# Editing an antibody Fv against an HTH cro/C1-type domain-containing protein

An arginine in a loop of the target marked this binding site, offering a long flank to pack against and a charged tip that can donate hydrogen bonds. The target was an HTH cro/C1-type domain-containing protein, possibly just one domain of it, and the binder was an antibody Fv. Every structure and outcome here was computed, so all statements about binding are predictions and none are measurements.

Target sequence: MSIKEAIDFLKQRGRFDSYAALARAAGMDRIRMQNIRAGVASPSVKEEFALAEACGMKPADAVALLEAAKDPESRSFWKKYSEVFRRPLNAPNRGRLLKA

Starting design: VH: DVKLVESGGGLVKPGGSLKLSCAASGFTFDDYSMSWVRQTPEKRLEWVAIISYNGNNKYYSDSVKGRFTISRDNAKNTLYLQMSSLKSEDTAMYYCTRADYGFFYYIGMAYWGQGTSVTVSS VL: DIQMTQSPASLSASVGETVTITCRASGNIKSWFAWYQQKQGKSPQLLVYNVKNLADGVPSRFSGSGSGTQYSLKINSLQPEDFGSYYCQHTYGDSTTFGGGTKLEIK

Modelled complex:
Amino acid sequence: MSIKEAIDFLKQRGRFDSYAALARAAGMDRIRMQNIRAGVASPSVKEEFALAEACGMKPADAVALLEAAKDPESRSFWKKYSEVFRRPLNAPNRGRLLKA
Amino acid sequence: DVKLVESGGGLVKPGGSLKLSCAASGFTFDDYSMSWVRQTPEKRLEWVAIISYNGNNKYYSDSVKGRFTISRDNAKNTLYLQMSSLKSEDTAMYYCTRADYGFFYYIGMAYWGQGTSVTVSS
Amino acid sequence: DIQMTQSPASLSASVGETVTITCRASGNIKSWFAWYQQKQGKSPQLLVYNVKNLADGVPSRFSGSGSGTQYSLKINSLQPEDFGSYYCQHTYGDSTTFGGGTKLEIK
């Protein structure tokens, strides 16, 4: 999944009718958003958190999605790491995903 | 074992109000978006509303916008639907659902309650 | 909003037959597409998500396909437990819509 596809997923998840509306909700410049979708720029971690808030996503999920899109070699790491953040802290075996 | 149990349905006159509740158990409630879906007497499924994991983002179908309010209390693991200005076309079985997303894709309403019946009739 | 036209509205088939249920969208939709099964007197259950991915516990005789405006659910070698109603769903942009449903009955 490319950065463009990840942003497309975020737009749909946040139920925005345009990329300009998504950018506004995340406090991002419209041209910045266009450059990120075109592959000319990558979102910063701060922008990833802002996108998470705009789309009603847990930050760990949005960061994992976007960071995996930035660097495909890291995809399995980010997928597993996001699953660790979802687990309740009091659940049995909560640390087993960290071993992977 | 994910469990969703709706309550608060009943018979109400047009223009009336009703508040539905959904008690959730078997999962970390505040990790998930939650949704209401209704099934009409004609067996059509209609999405009603969705709320983000923390309650900060709420979305409504056009048919209920301005009349219904979705909310959640994460301390009580409970989803709500406040219905106002009810119309006969709001008559349906109302389902509480958990809206699931995968890492790169939409999954859907992965878990459903048994439903609570709402009848809007004179 | 994108409208979903689901066909057929009802279908009679025998155990062992293969059936196909179709949803057509009024506009182009991406892979944000799911199928639900509802057995008599029960709540709907997720069957297929992301066009072609089977939900947990769904047997491989079910398969989803499609792209653009047309999507299909195929059930190979029908079993007694497969009879019931089937609904498609799309989510695209700010739109979430279910198809009108297909009642699959034993012949």
């Amino acid at each position: 999944m490319s950065i463009k596809e990840a942003i497309d997923f975020l737009k749909q998840r946040g139920r925005f009718d345009s990329y300009a509306a998504l950018a506004r909700a995340a406090g991002m410049d419209r041209i910045r958003m266009q450059n990120i979708r075109a592959g000319v720029a990558s979102p910063s971690v701060k922008e990833e958190f802002a996108l998470a808030e705009a789309c009603g996503m847990k930050p760990a999920d949005a960061v994992a999605l976007l960071e995996a899109a930035k660097d495909p070699e890291s995809r399995s790491f980010w997928k597993k790491y996001s699953e660790v953040f979802r687990r309740p802290l009091n659940a049995p075996n909560r640390g087993r995903l960290l071993k992977a | 074992d994910v469990k969703l149990v709706e309550s608060g349905g009943g018979l109400v006159k047009p223009g009336g109000s009703l508040k539905l509740s959904c008690a959730a158990s078997g999962f970390t409630f505040d990790d998930y978006s939650m949704s209401w879906v209704r099934q009409t007497p004609e067996k059509r499924l209609e999405w009603v509303a969705i709320i983000s994991y923390n309650g900060n983002n709420k979305y409504y179908s056009d048919s209920v916008k301005g009349r219904f309010t979705i909310s959640r209390d994460n301390a009580k693991n409970t989803l709500y639907l406040q219905m106002s200005s009810l119309k006969s076309e709001d008559t349906a079985m109302y389902y509480c659902t958990r809206a699931d997303y995968g890492f790169f894709y939409y999954i859907g309403m992965a878990y459903w309650g048994q439903g609570t019946s709402v009848t809007v009739s004179s | 909003d994108i409208q979903m036209t689901q066909s057929p509205a009802s279908l009679s088939a025998s155990v062992g037959e293969t059936v196909t249920i179709t949803c057509r969208a009024s506009g182009n939709i991406k892979s944000w597409f799911a199928w639900y099964q509802q057995k008599q007197g029960k709540s709907p259950q997720l069957l297929v998500y992301n066009v072609k991915n089977l939900a947990d516990g769904v047997p491989s005789r079910f398969s989803g396909s499609g792209s653009g405006t047309q999507y299909s659910l195929k059930i190979n070698s029908l079993q007694p437990e497969d009879f019931g109603s089937y609904y498609c769903q799309h989510t695209y942009g700010d739109s979430t819509t279910f198809g009108g449903g297909t009642k699959l009955e034993i012949k």

Numbering runs sequentially along each chain. Binder residues are labelled heavy or light, and all others belong to the target.

In the starting model, the arginine, Arg15, lay against heavy Trp47, heavy Tyr59 and light Asp94, and formed a hydrogen bond with light Thr96. Heavy CDR2 covered the loop from Gly56 to Lys58, while heavy Phe103 and Phe104 rested on a largely helical surface around Leu65. Each trial was made on the best design so far and compared with it.

## The rim and the heavy-chain loops

Trial 1 made the edit light K30E, reversing the charge of a CDR1 lysine that had no steady contact with the target. The variant ranked far worse, and no reliable bound arrangement was predicted. Direct contacts did not explain this, although a change in the loop's shape or overall charge may have contributed.

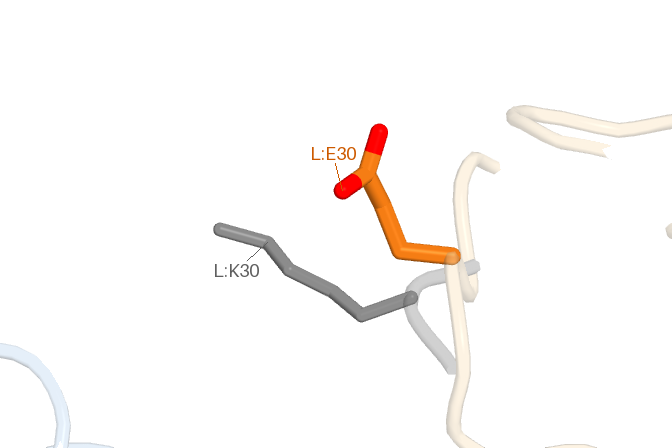
Light K30E laid onto the earlier pose, with the old side chain gray and the new one orange; target residues, blue in the close-ups, are too distant to appear here. Here and below, any dashes link polar atoms that lie close in one sampled model; the description keeps to bonds found in a majority of the models.

In trial 2, heavy T28M replaced a CDR1 threonine that only grazed Pro88. The ranking was essentially unchanged, and the edit was not kept. The methionine found no lasting partner, the pose shifted, and light Trp32 lost its hydrogen bond to Gln12. This peripheral position seemed to contribute little with either side chain.

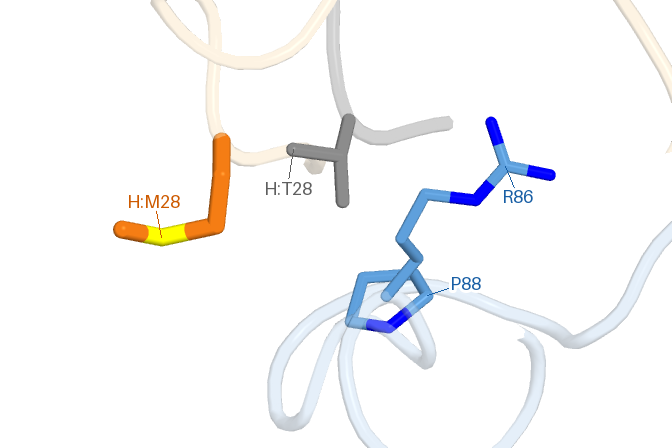
Heavy T28M with target Arg86 and Pro88.

Trial 3 tested heavy Y53H in CDR2, where the tyrosine packed against Gly56, Met57 and Lys58. This edit was expected to hurt greatly. The complex could no longer be modelled with confidence. Histidine is smaller and more polar than tyrosine, and probably covered this stretch of backbone and aliphatic side chains less well.

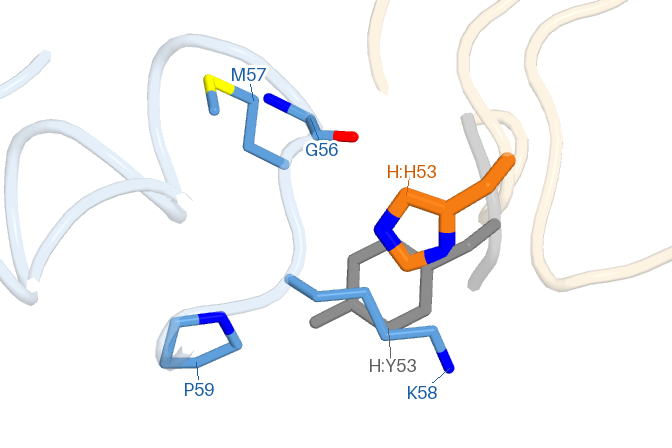
Heavy Y53H beside target Gly56, Met57, Lys58 and Pro59.

Heavy Y101Q, in trial 4, exchanged a CDR3 tyrosine that lay against Arg13. The design ranked much worse, with no dependable placement on the target. An aromatic face suits the flat, charged end of an arginine, and a flexible glutamine was likely a poor substitute for it.

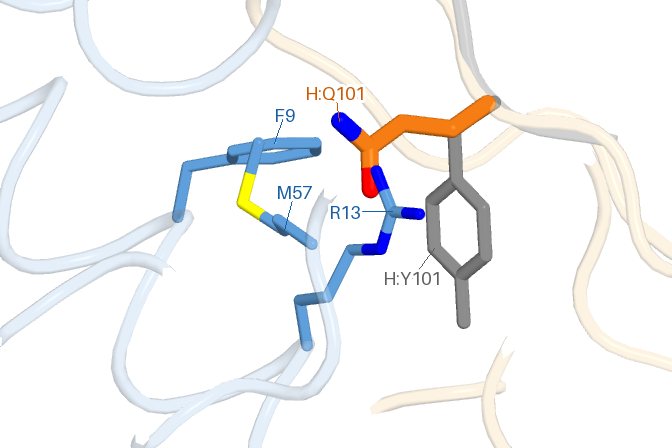
Heavy Y101Q laid onto the earlier pose, with target Phe9, Arg13 and Met57.

Trial 5 introduced heavy S33I at a CDR1 serine that made only glancing contact with Arg13. The edit was predicted to hurt severely, and the binding mode became uncertain. One possibility is that the branched isoleucine crowded a space that suited a small residue. The starting design remained the best design so far.

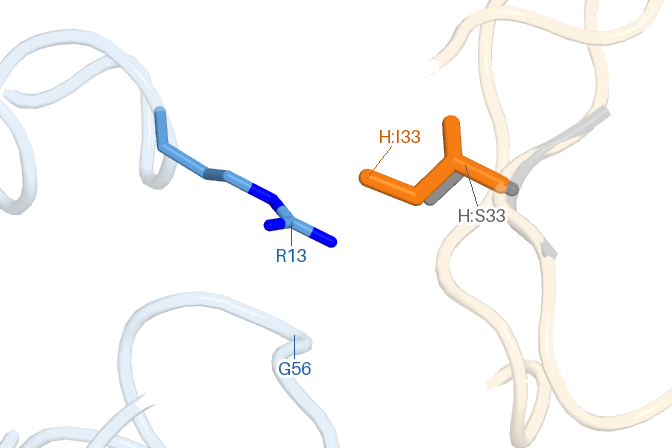
Heavy S33I laid onto the earlier pose, near target Arg13 and Gly56.

## The CDR3 loops and their surroundings

In trial 6, light D94Q changed a CDR3 aspartate that packed on Arg15 and sat close to the like-charged Asp17. The variant ranked better and became the best design so far. Light Gln94 still packed on Arg15 and added a hydrogen bond to it through its own backbone. The pose shifted, and the bond from light Trp32 to Gln12 was lost. Relief of charge repulsion and the new backbone bond were both plausible contributors in this setting.

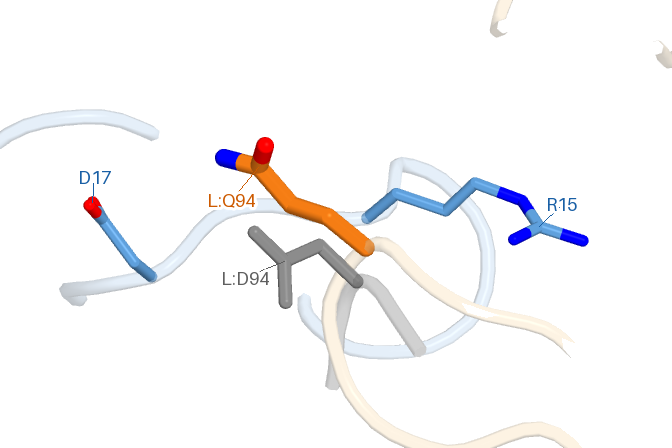
Light D94Q with target Arg15 and Asp17, the old binder laid onto the new pose.

Trial 7 combined heavy F104Q/A110Y with light Y92H. Heavy Phe104 had packed on Met1, Leu65 and Arg75, heavy Ala110 on Leu89, and light Tyr92 on Gln12. Together the edits were expected to hurt, and they were dropped. Heavy Gln104 stayed against Met1 and formed a hydrogen bond with Arg75, but left Leu65. Heavy Tyr110 had no stable contact, and light His92 merely brushed Gln12. Packing thinned at every edited position, which may have outweighed the new bond, but no single edit could be blamed.

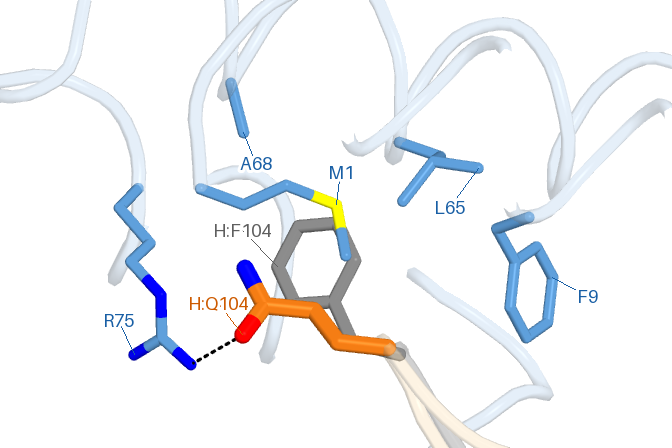
Heavy F104Q among target Met1, Phe9, Leu65, Ala68 and Arg75.

The edit in trial 8 was heavy D100Y, at a CDR3 aspartate with no consistent target contact. It ranked far worse and yielded no trustworthy model of the complex. No lost contact accounted for the result. The aspartate may have supported the loop that carries heavy Tyr101, Phe103 and Phe104, or the tyrosine may have been too bulky.

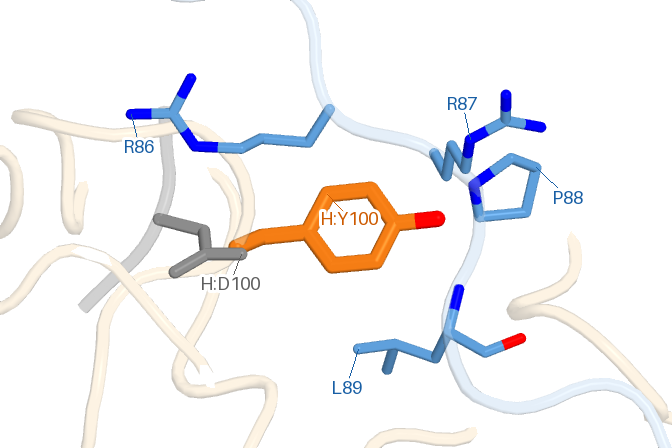
Heavy D100Y laid onto the earlier pose, with target Arg86, Arg87, Pro88 and Leu89.

Trial 9 made heavy S33N/Y59L/Y111G. Heavy Ser33 had grazed Arg13, and heavy Tyr111 had packed on Leu89. Heavy Tyr59 had lain against Gly14 and Arg15, with a hydrogen bond to the Gly14 backbone. The combination was expected to hurt badly and was set aside. In a shifted pose, heavy Asn33 just reached Gly56, heavy Leu59 retained only the packing on Arg15, and heavy Gly111 made no steady contact. New hydrogen bonds from light Thr91 to Arg15 and from light Gln94 to the Arg15 backbone did not compensate. Removing the aromatic rings or enlarging heavy position 33 could each have contributed.

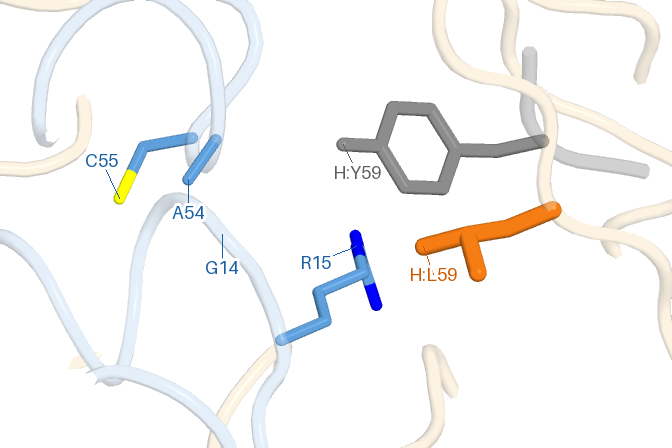
Heavy Y59L with target Gly14, Arg15, Ala54 and Cys55.

For trial 10, light T91Q lengthened a CDR3 residue whose backbone formed a hydrogen bond with Gln12. This edit was expected to help, and it was carried forward with light D94Q. Light Gln91 bonded to the Gln12 backbone and to Arg15, and also packed against that arginine. As the pose shifted, heavy Asn57 gained a hydrogen bond to the Glu53 backbone. Glutamine's reach and its amide, which can both donate and accept hydrogen bonds, probably let it bridge these parts of the target.

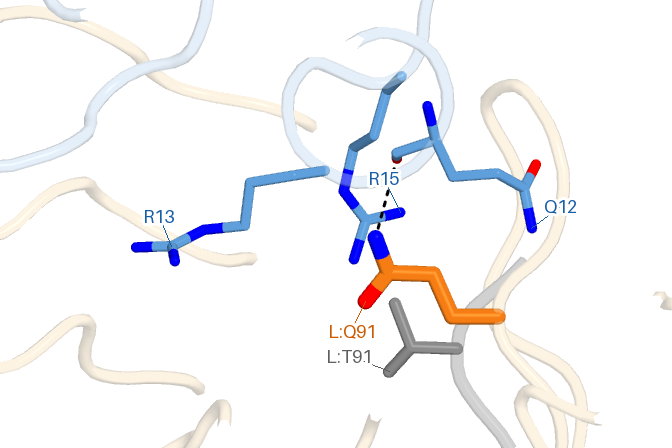
Light T91Q with target Gln12, Arg13 and Arg15.

## The face from Phe9 to Asp17 and its margins

Trial 11 joined heavy F27T/Y105W with light A55Y. Neither heavy Phe27 nor light Ala55 had a steady target contact, and heavy Tyr105 only skimmed Phe9. The variant ranked worse and was not kept. Heavy Trp105 likewise skimmed Phe9, and the other new residues made no lasting contact. Elsewhere, heavy Asn57 lost its bond to the Glu53 backbone, and the light Gly93 backbone lost a bond to Gln12. The cost may have been indirect, since a phenylalanine at heavy position 27 often supports CDR1, but the edits were not separated.

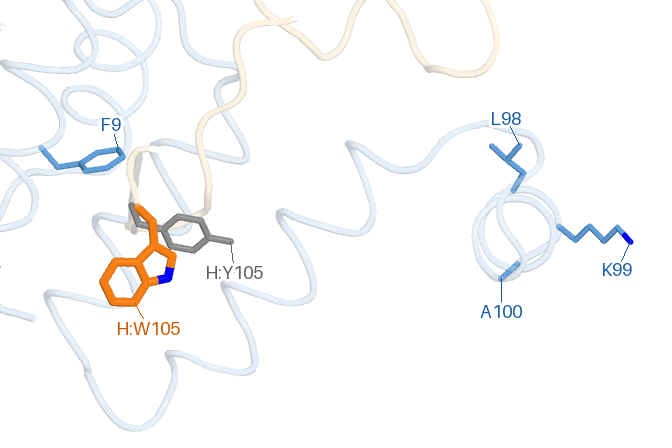
Heavy Y105W with target Phe9, Leu98, Lys99 and Ala100.

Trial 12 returned to the same tyrosine at the edge of Phe9 with heavy Y105F alone. The edit was expected neither to help nor to hurt appreciably, and the tyrosine stayed. Phenylalanine made the same faint contact, suggesting that the hydroxyl mattered little. The bond from light Gly93 to Gln12 disappeared again, so its loss alone was unlikely to explain trial 11.

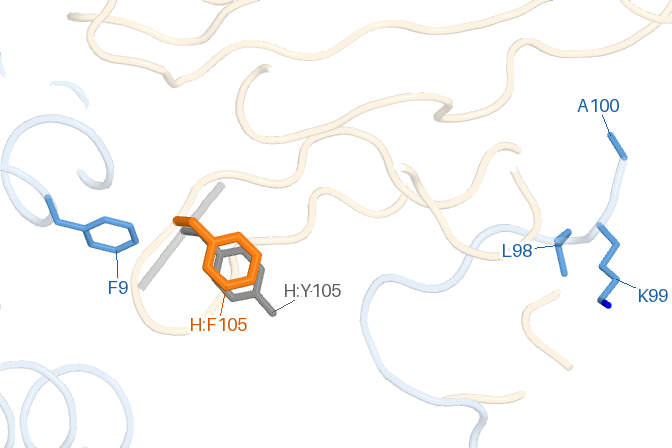
Heavy Y105F with target Phe9, Leu98, Lys99 and Ala100.

In trial 13, heavy I50Q accompanied light W32F/Q94D, the latter edit restoring the original aspartate. Heavy Ile50 had scarcely reached Arg15, and light Trp32 had packed on Phe9, Gln12 and Arg13. Light Gln94 had by now been bonding to Arg15 through its backbone, while also bonding to and packing on Asp17. The variant ranked better, and all three edits entered the best design so far.

Heavy Gln50 formed a hydrogen bond with Arg15, as did the backbone of light Ser95, and light Phe32 kept the tryptophan's packing partners. Light Asp94 again sat near the like charge of Asp17. The bonds from heavy Tyr59 to the Gly14 backbone and from light Gly93 to Gln12 were lost. Better polar pairing around Arg15 was a plausible explanation, though no edit was isolated. The aspartate may simply have been tolerated alongside the other changes.

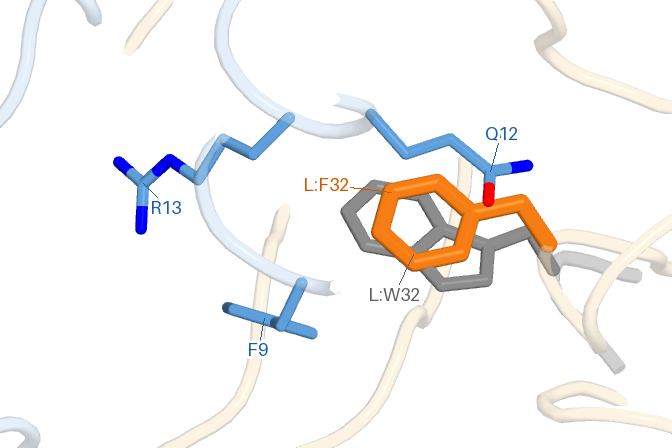
Light W32F against target Phe9, Gln12 and Arg13.

Trial 14 made heavy S33Q/Y59Q/F104W. In this background, heavy Ser33 had no steady contact, heavy Tyr59 packed on Arg15, and heavy Phe104 lay against Met1, Glu5, Ala6, Phe9 and Leu65. The set was expected to hurt and was discarded. Heavy Gln33 found no partner, while heavy Gln59 packed on Arg15 and bonded to the Gly14 backbone. The pose shifted, and heavy Gln50 gained packing on Arg15. Heavy Trp104 touched Met1, Leu65 and Arg75 but not Glu5, Ala6 or Phe9. The larger ring may have fitted less well, although the other edits could equally have been responsible.

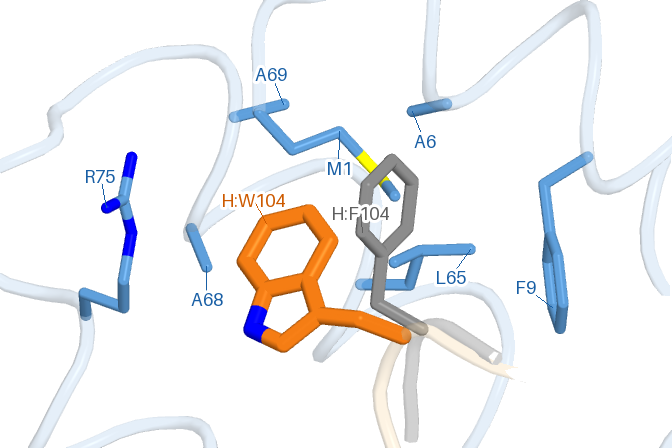
Heavy F104W among target Met1, Ala6, Phe9, Leu65, Ala68, Ala69 and Arg75.

Light G93R, in trial 15, put a long, positive side chain on a CDR3 glycine that lightly touched Arg15, Phe16 and Asp17. It ranked about level with the best design so far and was not adopted. The arginine packed on Asp17 without a predicted salt bridge, so the nearby opposite charge apparently brought little net benefit.

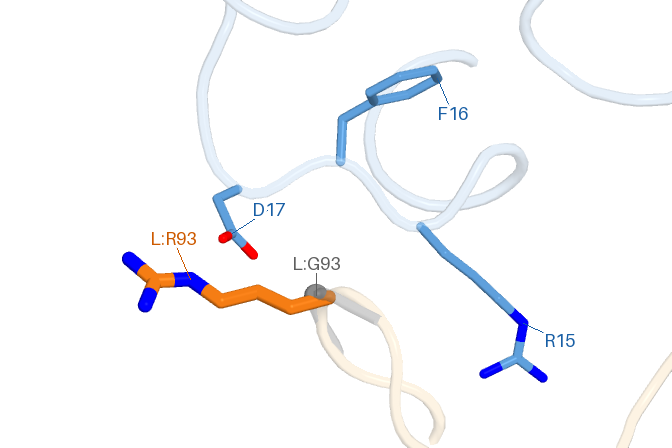
Light G93R with target Arg15, Phe16 and Asp17.

## The complete interface

The best design overall came from trial 13. It carried heavy I50Q and light W32F/T91Q, with light position 94 back at aspartate. It ranked far better than the starting design, and its interface was predicted with confidence.

Final design: VH: DVKLVESGGGLVKPGGSLKLSCAASGFTFDDYSMSWVRQTPEKRLEWVAQISYNGNNKYYSDSVKGRFTISRDNAKNTLYLQMSSLKSEDTAMYYCTRADYGFFYYIGMAYWGQGTSVTVSS VL: DIQMTQSPASLSASVGETVTITCRASGNIKSFFAWYQQKQGKSPQLLVYNVKNLADGVPSRFSGSGSGTQYSLKINSLQPEDFGSYYCQHQYGDSTTFGGGTKLEIK

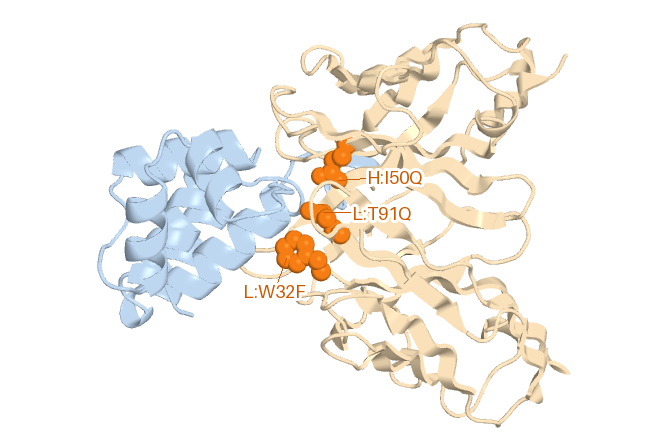
The final complex, with the target pale blue, the binder pale orange and the side chains that differ from the start as orange spheres.

## What the predictions favored for this target

Around Arg15, the predictions favored neutral polar groups backed by aromatic packing. Heavy Gln50, light Thr96 and the light Ser95 backbone formed hydrogen bonds with the arginine, while heavy Trp47, heavy Tyr59 and light Gln91 packed against it. Light Gln91 also bonded to the backbones of Gln12 and Arg13, and glutamine at this position helped as a lone edit. So did glutamine at light position 94 beside Asp17, although the best design accommodated aspartate there.

Aromatic residues carried much of the remaining interface. The models favored tyrosine at heavy position 53 over the Gly56 to Lys58 loop, and at heavy position 101 against Arg13. Against Phe9, Gln12 and Arg13, light position 32 packed as either tryptophan or phenylalanine. Phenylalanine appeared to suit heavy position 104 between Met1, Phe9 and Leu65, though its replacements were tested only in combinations. Heavy Phe103, against Ala64, Leu65, Ala68, Trp78 and Lys79, was never edited, nor was the salt bridge from heavy Asp31 to Lys58.

The predictions argued against replacing the tyrosines at heavy positions 53 and 101 with smaller polar residues. Every variant that enlarged heavy Ser33 or replaced heavy Tyr59 also ranked worse, although among these only heavy S33I was tested alone. Lack of target contact did not make a position safe to change, as glutamate at light position 30 and tyrosine at heavy position 100 were both expected to hurt greatly.